Scientist: A lone arginine sits among acidic side chains at this site on a phosphopantetheine-binding protein from Kineosporiaceae, and we have a nanobody facing it.

The target, possibly a single domain of the protein, is: MTATTFALPDLMNLLARVGLPAAERTDDPSLTLTDIGLDSLAFLQLQTLLQQQHGVSIDESEEAADYPLGRLVELVNSSAEQEVSQP

The starting nanobody is: QVQLQESGGGLVQAGGSLRLSCAASGSISSFVAMGWYRQAPGKEREFVATIWDSGTIYYADSVKGRFTISRDNAKNTVYLQMNSLKPEDTAVYYCAVLLRRTGGSPPYIYYWGQGTQVTVSS

Backbone model:
């Protein structure tokens, strides 16, 4: 039952792959990438993983690093729902 | 400005229940999320539960299955039903709201209540 719903633990697993320490793992969706200390290289690596695994592009601006984690989860879920063929 | 008023705290026996309420007032364009945090003596404030403008609900792992968050949008009020309370749930519970700041930096900001004490005796 994991095919279409991306959840906060899934985001934490991706963050661990780009170097987030286990001590910074959180279940608080209100924290931002900046709050948990994600640096610019890890953020770029996260963008690559999201594109590869979920077909999602997130904005490279520093503003996106200040979005709450819950907003990032919603971006992934919203993009997955838009996989409709185009002419 | 946003003002938050918590209520519903108190002393309860282990295994008991309490219901917290938090009413938000003030002039705002939108709440991104409303929720609850807690701080026990000698510990850092920790996340408990939030409900988001999308309707999505998040719980800390330590409270899943025991606590239920809900929201009355007409009253800008969030509730926390706490069941099967344990002594480790003893803390000051803070209501929090997360707002989007139009044109601001940071683009999201918290407002906090003054807290309500919950004490669970064994």
């Amino acid at each position: 039952m994991t095919a279409t719903t991306f959840a906060l633990p899934d985001l934490m697993n991706l963050l661990a792959r780009v170097g987030l320490p286990a001590a910074e793992r959180t279940d608080d969706p209100s924290l931002t990438l900046t709050d948990i200390g994600l640096d610019s290289l890890a953020f770029l690596q996260l963008q690559t993983l999201l594109q590869q695994q979920h077909g999602v592009s997130i904005d490279e601006s520093e503003e996106a690093a200040d979005y709450p984690l819950g907003r990032l989860v919603e971006l992934v879920n919203s993009s997955a729902e838009q996989e409709v063929s185009q002419p | 400005q946003v003002q938050l008023q918590e209520s519903g705290g108190g002393l309860v026996q282990a295994g008991g229940s309490l219901r917290l309420s938090c009413a938000a007032s003030g002039s705002i364009s939108s709440f991104v999320a409303m929720g609850w945090y807690r701080q026990a003596p000698g510990k850092e404030r920790e996340f408990v539960a939030t409900i988001w403008d999308s309707g999505t609900i998040y719980y800390a792992d330590s409270v899943k299955g025991r606590f239920t968050i809900s929201r009355d949008n007409a009253k800008n009020t969030v509730y926390l039903q706490m069941n099967s309370l344990k002594p480790e749930d003893t803390a000051v519970y803070y209501c929090a709201v997360l707002l989007r700041r139009t044109g601001g930096s940071p683009p999201y900001i918290y407002y906090w209540g003054q807290g309500t004490q919950v004490t669970v005796s064994s």

Numbering runs sequentially along each chain, with no antibody scheme. How do the two meet?

Colleague: All the structures and binding outcomes we discuss are computed, and none is measured. That arginine, target R71, forms a salt bridge with D53 in the binder's CDR2 loop. Next door, binder S54 hydrogen-bonds to target E74, and binder W52 lies across target P29, P68, G70 and R71. The binder's framework residues Y37 and F47 meet the target loop from D27 to S30, while CDR3 reaches target S30, E63 and D66 through P68.

Scientist: What does Y58M do in CDR2?

Colleague: It is predicted to be neutral. The tyrosine rests on target P29, whereas methionine reaches target G70 and V73. Elsewhere, binder W52 loses target P29 and P68 while CDR3 gains some packing. The gains and losses may cancel, and the starting design remains the running best.

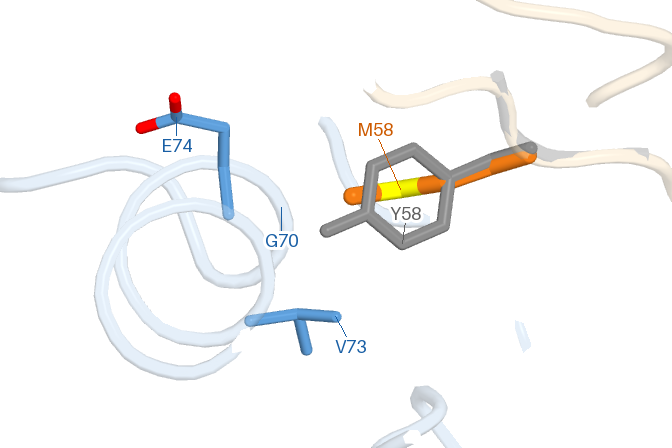
Y58M near target G70, V73 and E74, with the old binder laid onto the new pose, the old side chain gray, the new one orange and target residues blue. Here and below, any dashes link polar atoms that lie close in one sampled model; the text counts only contacts that most of the models share.

Scientist: And its neighbor, with Y59N?

Colleague: That mutation is predicted to be tolerated, without a gain, so it isn't kept. Binder Y59 only grazes target D27, and asparagine makes no lasting contact. There seems to be little at stake here.

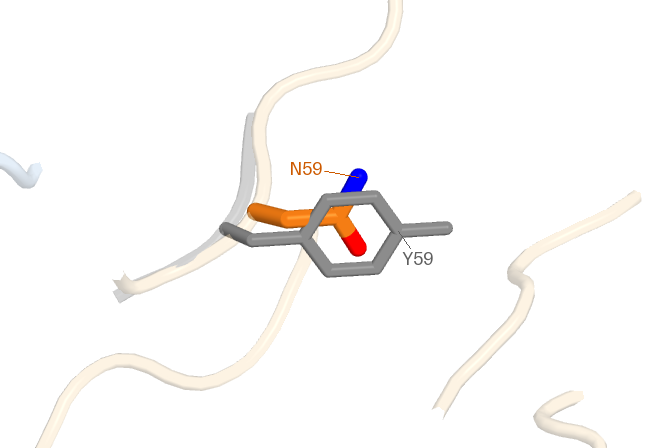
Y59N, with no target residue near enough to be drawn.

Scientist: What about Y108I in CDR3?

Colleague: It is predicted to be deleterious. The tyrosine lies against target Y67 and P68, and with isoleucine the binder cannot be placed reliably. A shorter, branched side chain probably covers those rings less well than a flat aromatic one.

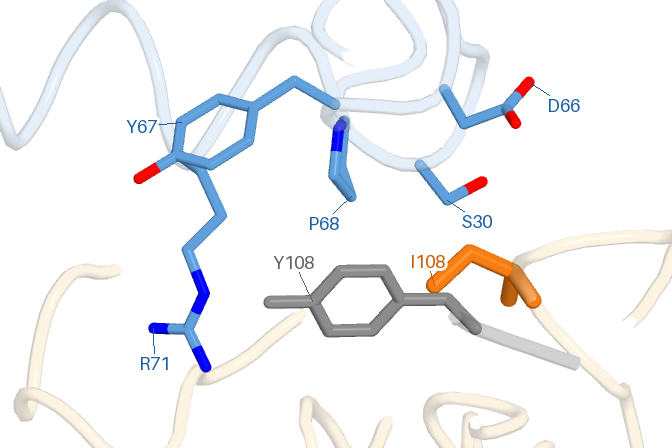
Y108I with target S30, D66, Y67, P68 and R71.

Scientist: How does D53G fare in CDR2?

Colleague: The variant is predicted to be severely damaging, and its position on the target is uncertain. Glycine removes the carboxylate that pairs with target R71. That charge also sits close to the negative target E74, but the salt bridge apparently outweighs any repulsion. Glycine may loosen the loop as well.

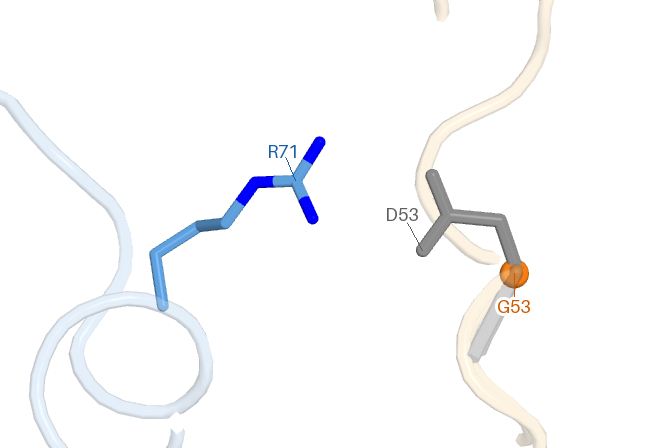
D53G beside target R71, with the variant laid onto the earlier design's pose.

Scientist: Suppose W52F and Y58F come together in CDR2.

Colleague: The pair is predicted to be beneficial and becomes the running best. Binder F52 keeps the tryptophan's partners and adds target E74. Binder F58, lacking the hydroxyl, extends from target P29 to L8, G70 and V73, a nonpolar patch that suits a plain ring. Binder T50 also settles on target P29, and binder T56 gains a hydrogen bond and packing with target E74. Trimming the side chains may let the loop fit more closely, though neither mutation can be credited alone.

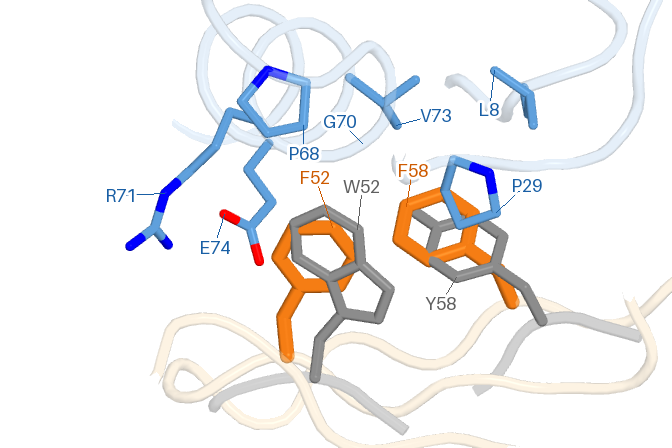
W52F and Y58F with target L8, P29, P68, G70, R71, V73 and E74.

Scientist: With those carried forward, what does P107R do in CDR3?

Colleague: It is predicted to be deleterious, so proline stays. The proline only brushes target D66 in this design. Arginine comes near target E63 and D66 but forms no salt bridge, so it may give up proline's rigidity for little in return.

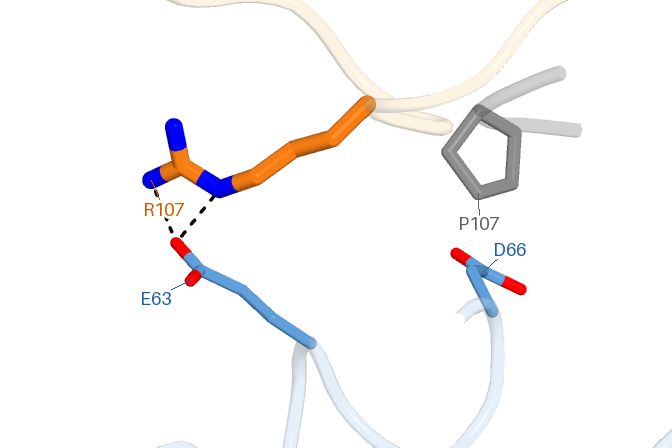
P107R with target E63 and D66.

Scientist: And T56S in CDR2?

Colleague: This one is predicted to be neutral and isn't carried forward. Serine preserves both the hydrogen bond and the packing with target E74, although binder F58 loses target L8. That suggests the hydroxyl matters more than threonine's methyl group.

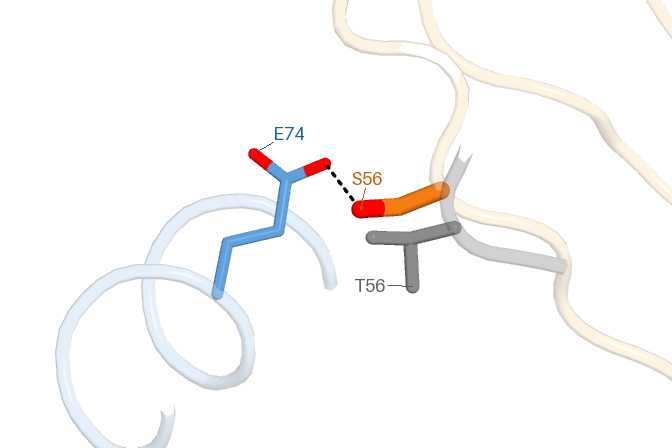
T56S beside target E74.

Scientist: What happens with D53P?

Colleague: Proline there is predicted to be damaging. The salt bridge to target R71 disappears, and proline finds no steady partner. Binder T50 loses target P29, and binder F52 loses both P29 and P68. A new salt bridge from binder R100 to target E62 evidently doesn't compensate. Together with the glycine variant, this points to a need for aspartate's charge.

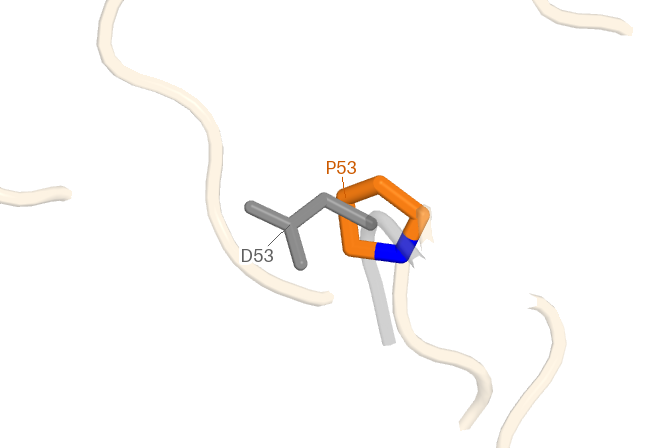
D53P, with the old binder laid onto the new pose and no target residue close enough to draw.

Scientist: How about S54H with F58Y?

Colleague: Together they are predicted to be deleterious. Histidine leans on target E74 without the serine's hydrogen bond. Tyrosine keeps the phenylalanine's contacts and adds a hydrogen bond to the backbone of target G70. Meanwhile binder F52 loses target P68, and binder P107 gains target Y67. The lost bond to E74 is a plausible cause, but this variant cannot separate the mutations.

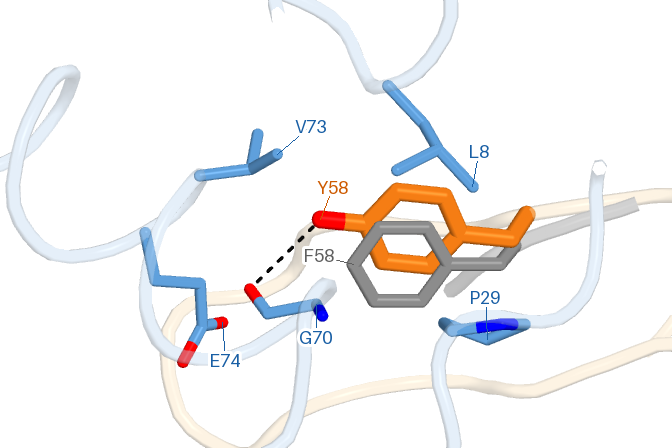
F58Y with target L8, P29, G70, V73 and E74.

Scientist: Back in CDR3, what does Y108W do?

Colleague: It is predicted to be damaging. Tryptophan sits against target Y67 and P68 just as tyrosine does, so the contacts don't explain the difference.

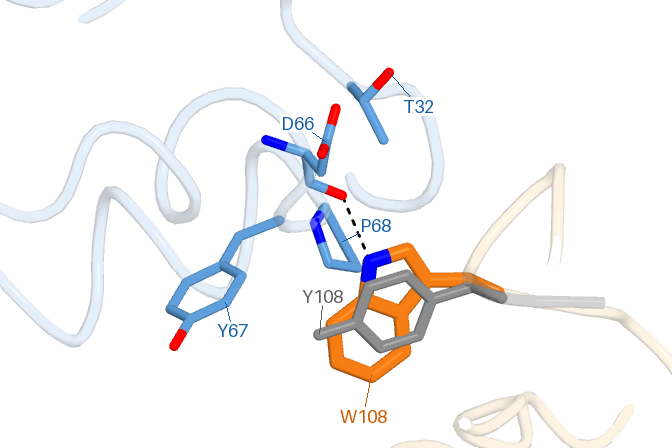
Y108W with target T32, D66, Y67 and P68.

Scientist: And L98R, in the same loop?

Colleague: That variant is predicted to be deleterious. Leucine nestles against target S30 and P68. Arginine instead hydrogen-bonds to the backbone of target S30 and forms a salt bridge with target D35. Those bonds may not repay the lost packing and the cost of stripping water from a charged group.

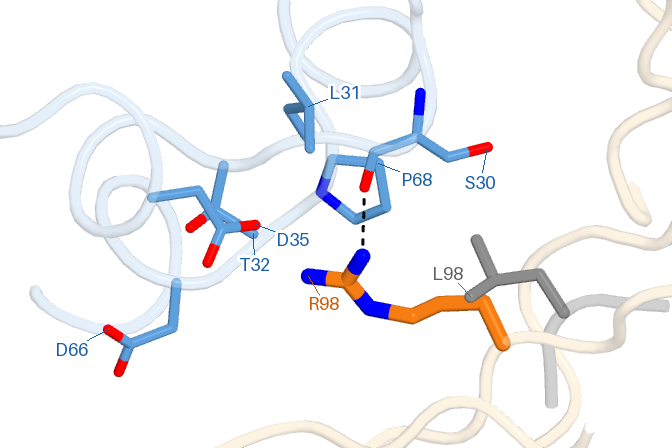
L98R with target S30, L31, T32, D35, D66 and P68.

Scientist: What comes of S54E in CDR2?

Colleague: It is predicted to be highly damaging. Serine hydrogen-bonds to target E74, whereas the glutamate variant has no dependable placement. The likely reason is that a hydrogen-bond donor gives way to a negative charge facing another negative charge.

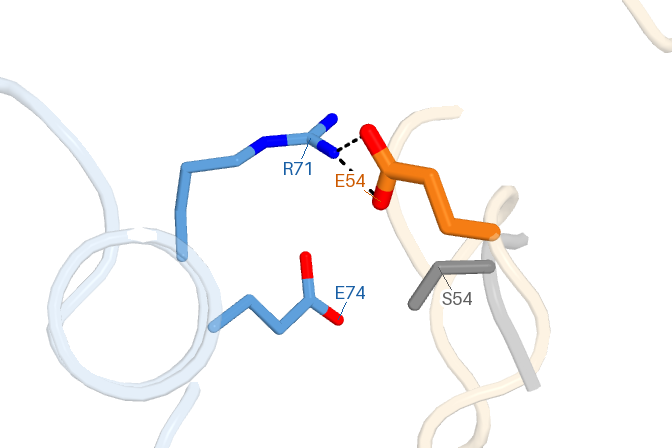
S54E with target R71 and E74.

Scientist: Take F58M and Y108F together.

Colleague: The combination is predicted to be deleterious. Methionine retains only target G70 from the patch that binder F58 covers. Binder F108 keeps target Y67 and P68 and adds R71. The whole binder shifts, so its framework loses packing on target D27 and D28, and its R100 approaches the like-charged target R71. Any of these changes could contribute, and neither mutation can be singled out.

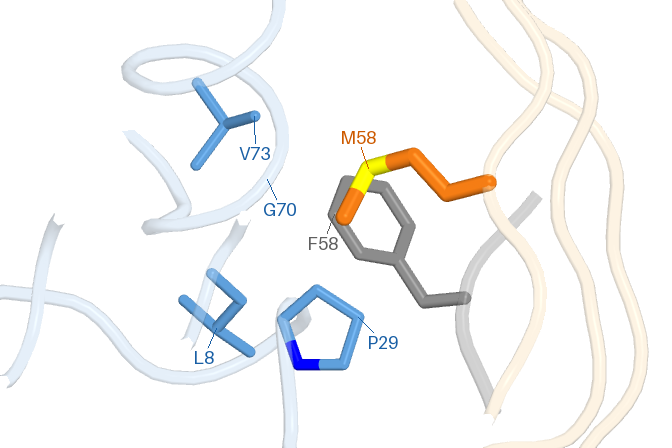
F58M with target L8, P29, G70 and V73.

Scientist: What about T56R, opposite target E74?

Colleague: It is predicted to be strongly deleterious. Threonine both touches and hydrogen-bonds to that glutamate, and with arginine no reliable arrangement emerges. Opposite charges can attract, but since serine is tolerated, I infer that the space suits a short side chain and cannot hold a long one.

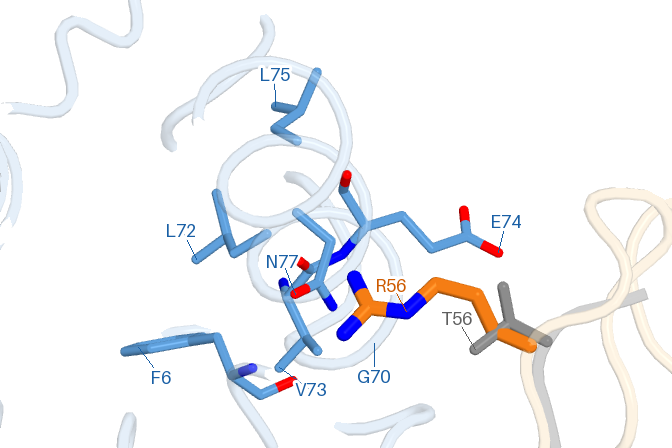
T56R laid onto the earlier design's pose, with target F6, G70, L72, V73, E74, L75 and N77.

Scientist: And S54P?

Colleague: This mutation is predicted to be damaging. Proline touches target E74 but cannot donate a hydrogen bond. Binder D53 also loses its salt bridge to target R71, which now meets binder Y108. Every replacement of binder S54 removes its hydroxyl and comes with a poorer prediction, suggesting that this small donor matters.

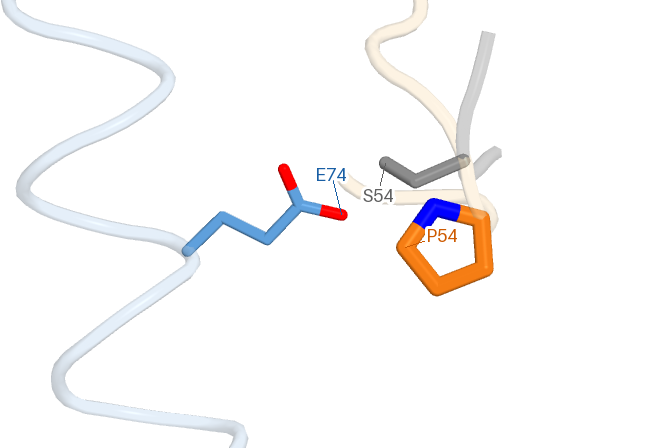
S54P beside target E74.

Scientist: How does Y110Q fare in CDR3?

Colleague: It is predicted to be advantageous, and it joins W52F and Y58F in the running best. Tyrosine rests on target S30 and hydrogen-bonds to it, while glutamine hardly reaches it. Since the position loses interactions, the contacts don't account for the gain.

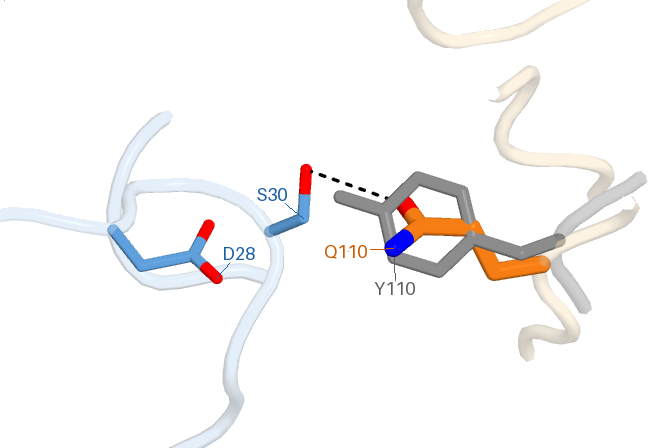
Y110Q with target D28 and S30.

Scientist: On that design, what do T50N and T56K do in CDR2?

Colleague: They are predicted to be severely damaging and aren't kept. Binder T50 lies on target P29 and binder T56 bonds to target E74, but the variant's placement is too uncertain to assign new contacts. Lysine may be too long, as arginine seems to be, although a more polar asparagine against the proline could also hurt.

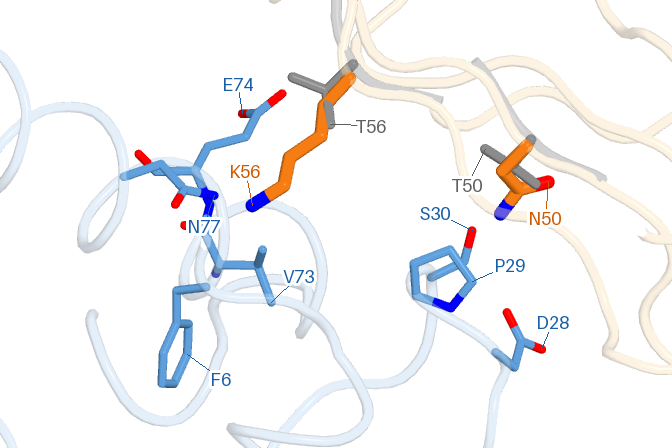
T50N and T56K laid onto the earlier design's pose, with target F6, D28, P29, S30, V73, E74 and N77.

Scientist: What does P107R do on the current running best?

Colleague: Here it is predicted to be beneficial, and the variant becomes the running best. Proline rests against target D66, whereas arginine now forms a salt bridge with it. Binder Y37 also gains a hydrogen bond to target S30. The earlier P107R variant lacks that salt bridge and differs in sequence only at binder position 110. Perhaps Y110Q lets CDR3 settle where the arginine can pair.

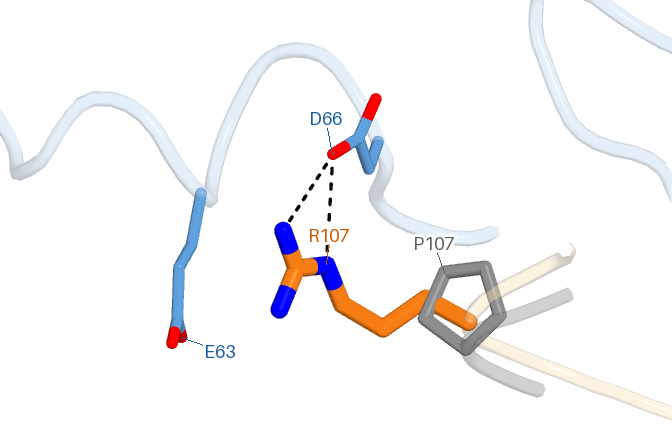
P107R with target E63 and D66.

Scientist: And F52Q in CDR2?

Colleague: It is predicted to be strongly deleterious. The phenylalanine spans target P29, P68, G70 and R71, and with glutamine the binder has no convincing fit. A flexible polar amide probably cannot replace the broad nonpolar face that either phenylalanine or tryptophan offers.

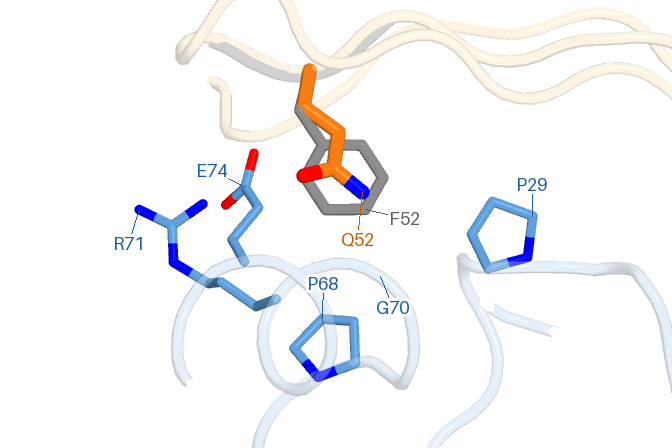
F52Q laid onto the earlier design's pose, with target P29, P68, G70, R71 and E74.

Scientist: Which design comes out best overall?

Colleague: The one carrying W52F, Y58F, P107R and Y110Q. Together these are predicted to be highly advantageous relative to the start, and the interface is modelled with confidence.

Its sequence is: QVQLQESGGGLVQAGGSLRLSCAASGSISSFVAMGWYRQAPGKEREFVATIFDSGTIFYADSVKGRFTISRDNAKNTVYLQMNSLKPEDTAVYYCAVLLRRTGGSPRYIQYWGQGTQVTVSS

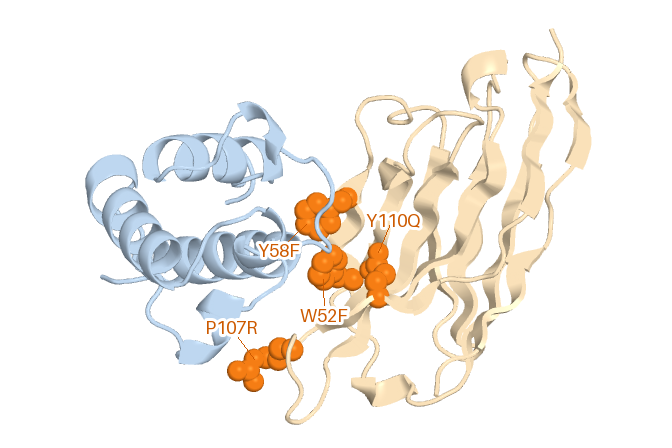
The whole final complex, with the target pale blue, the binder pale orange and side chains that differ from the start as orange spheres.

Scientist: So what does this target want from a binder?

Colleague: The predictions favor an aromatic center with closely fitted polar residues around it. Binder F52 covers target P29, P68, G70 and R71, and binder F58 extends that cover to target L8 and V73. Beside them, the favored binder residues are aspartate at 53 for target R71, and serine at 54 with threonine or serine at 56 for target E74.

In CDR3, they favor leucine at 98 and tyrosine at 108 against target P68, and arginine at 107 for target D66 when glutamine occupies 110. In the final model, binder Y37, F47 and T50 also hold the target loop from D27 to S30, and binder R100 pairs with target E63, though no variant tests these alone.

The predictions argue against removing the binder's charge at 53, putting an acid or proline at 54, crowding 56 with a long basic side chain, or trading the packing at 52 or 98 for a polar group. At 108, both isoleucine and the larger tryptophan fall short of tyrosine. Although the site is acidic, added positive charge is favored only where it appears to reach a partner without displacing useful contacts.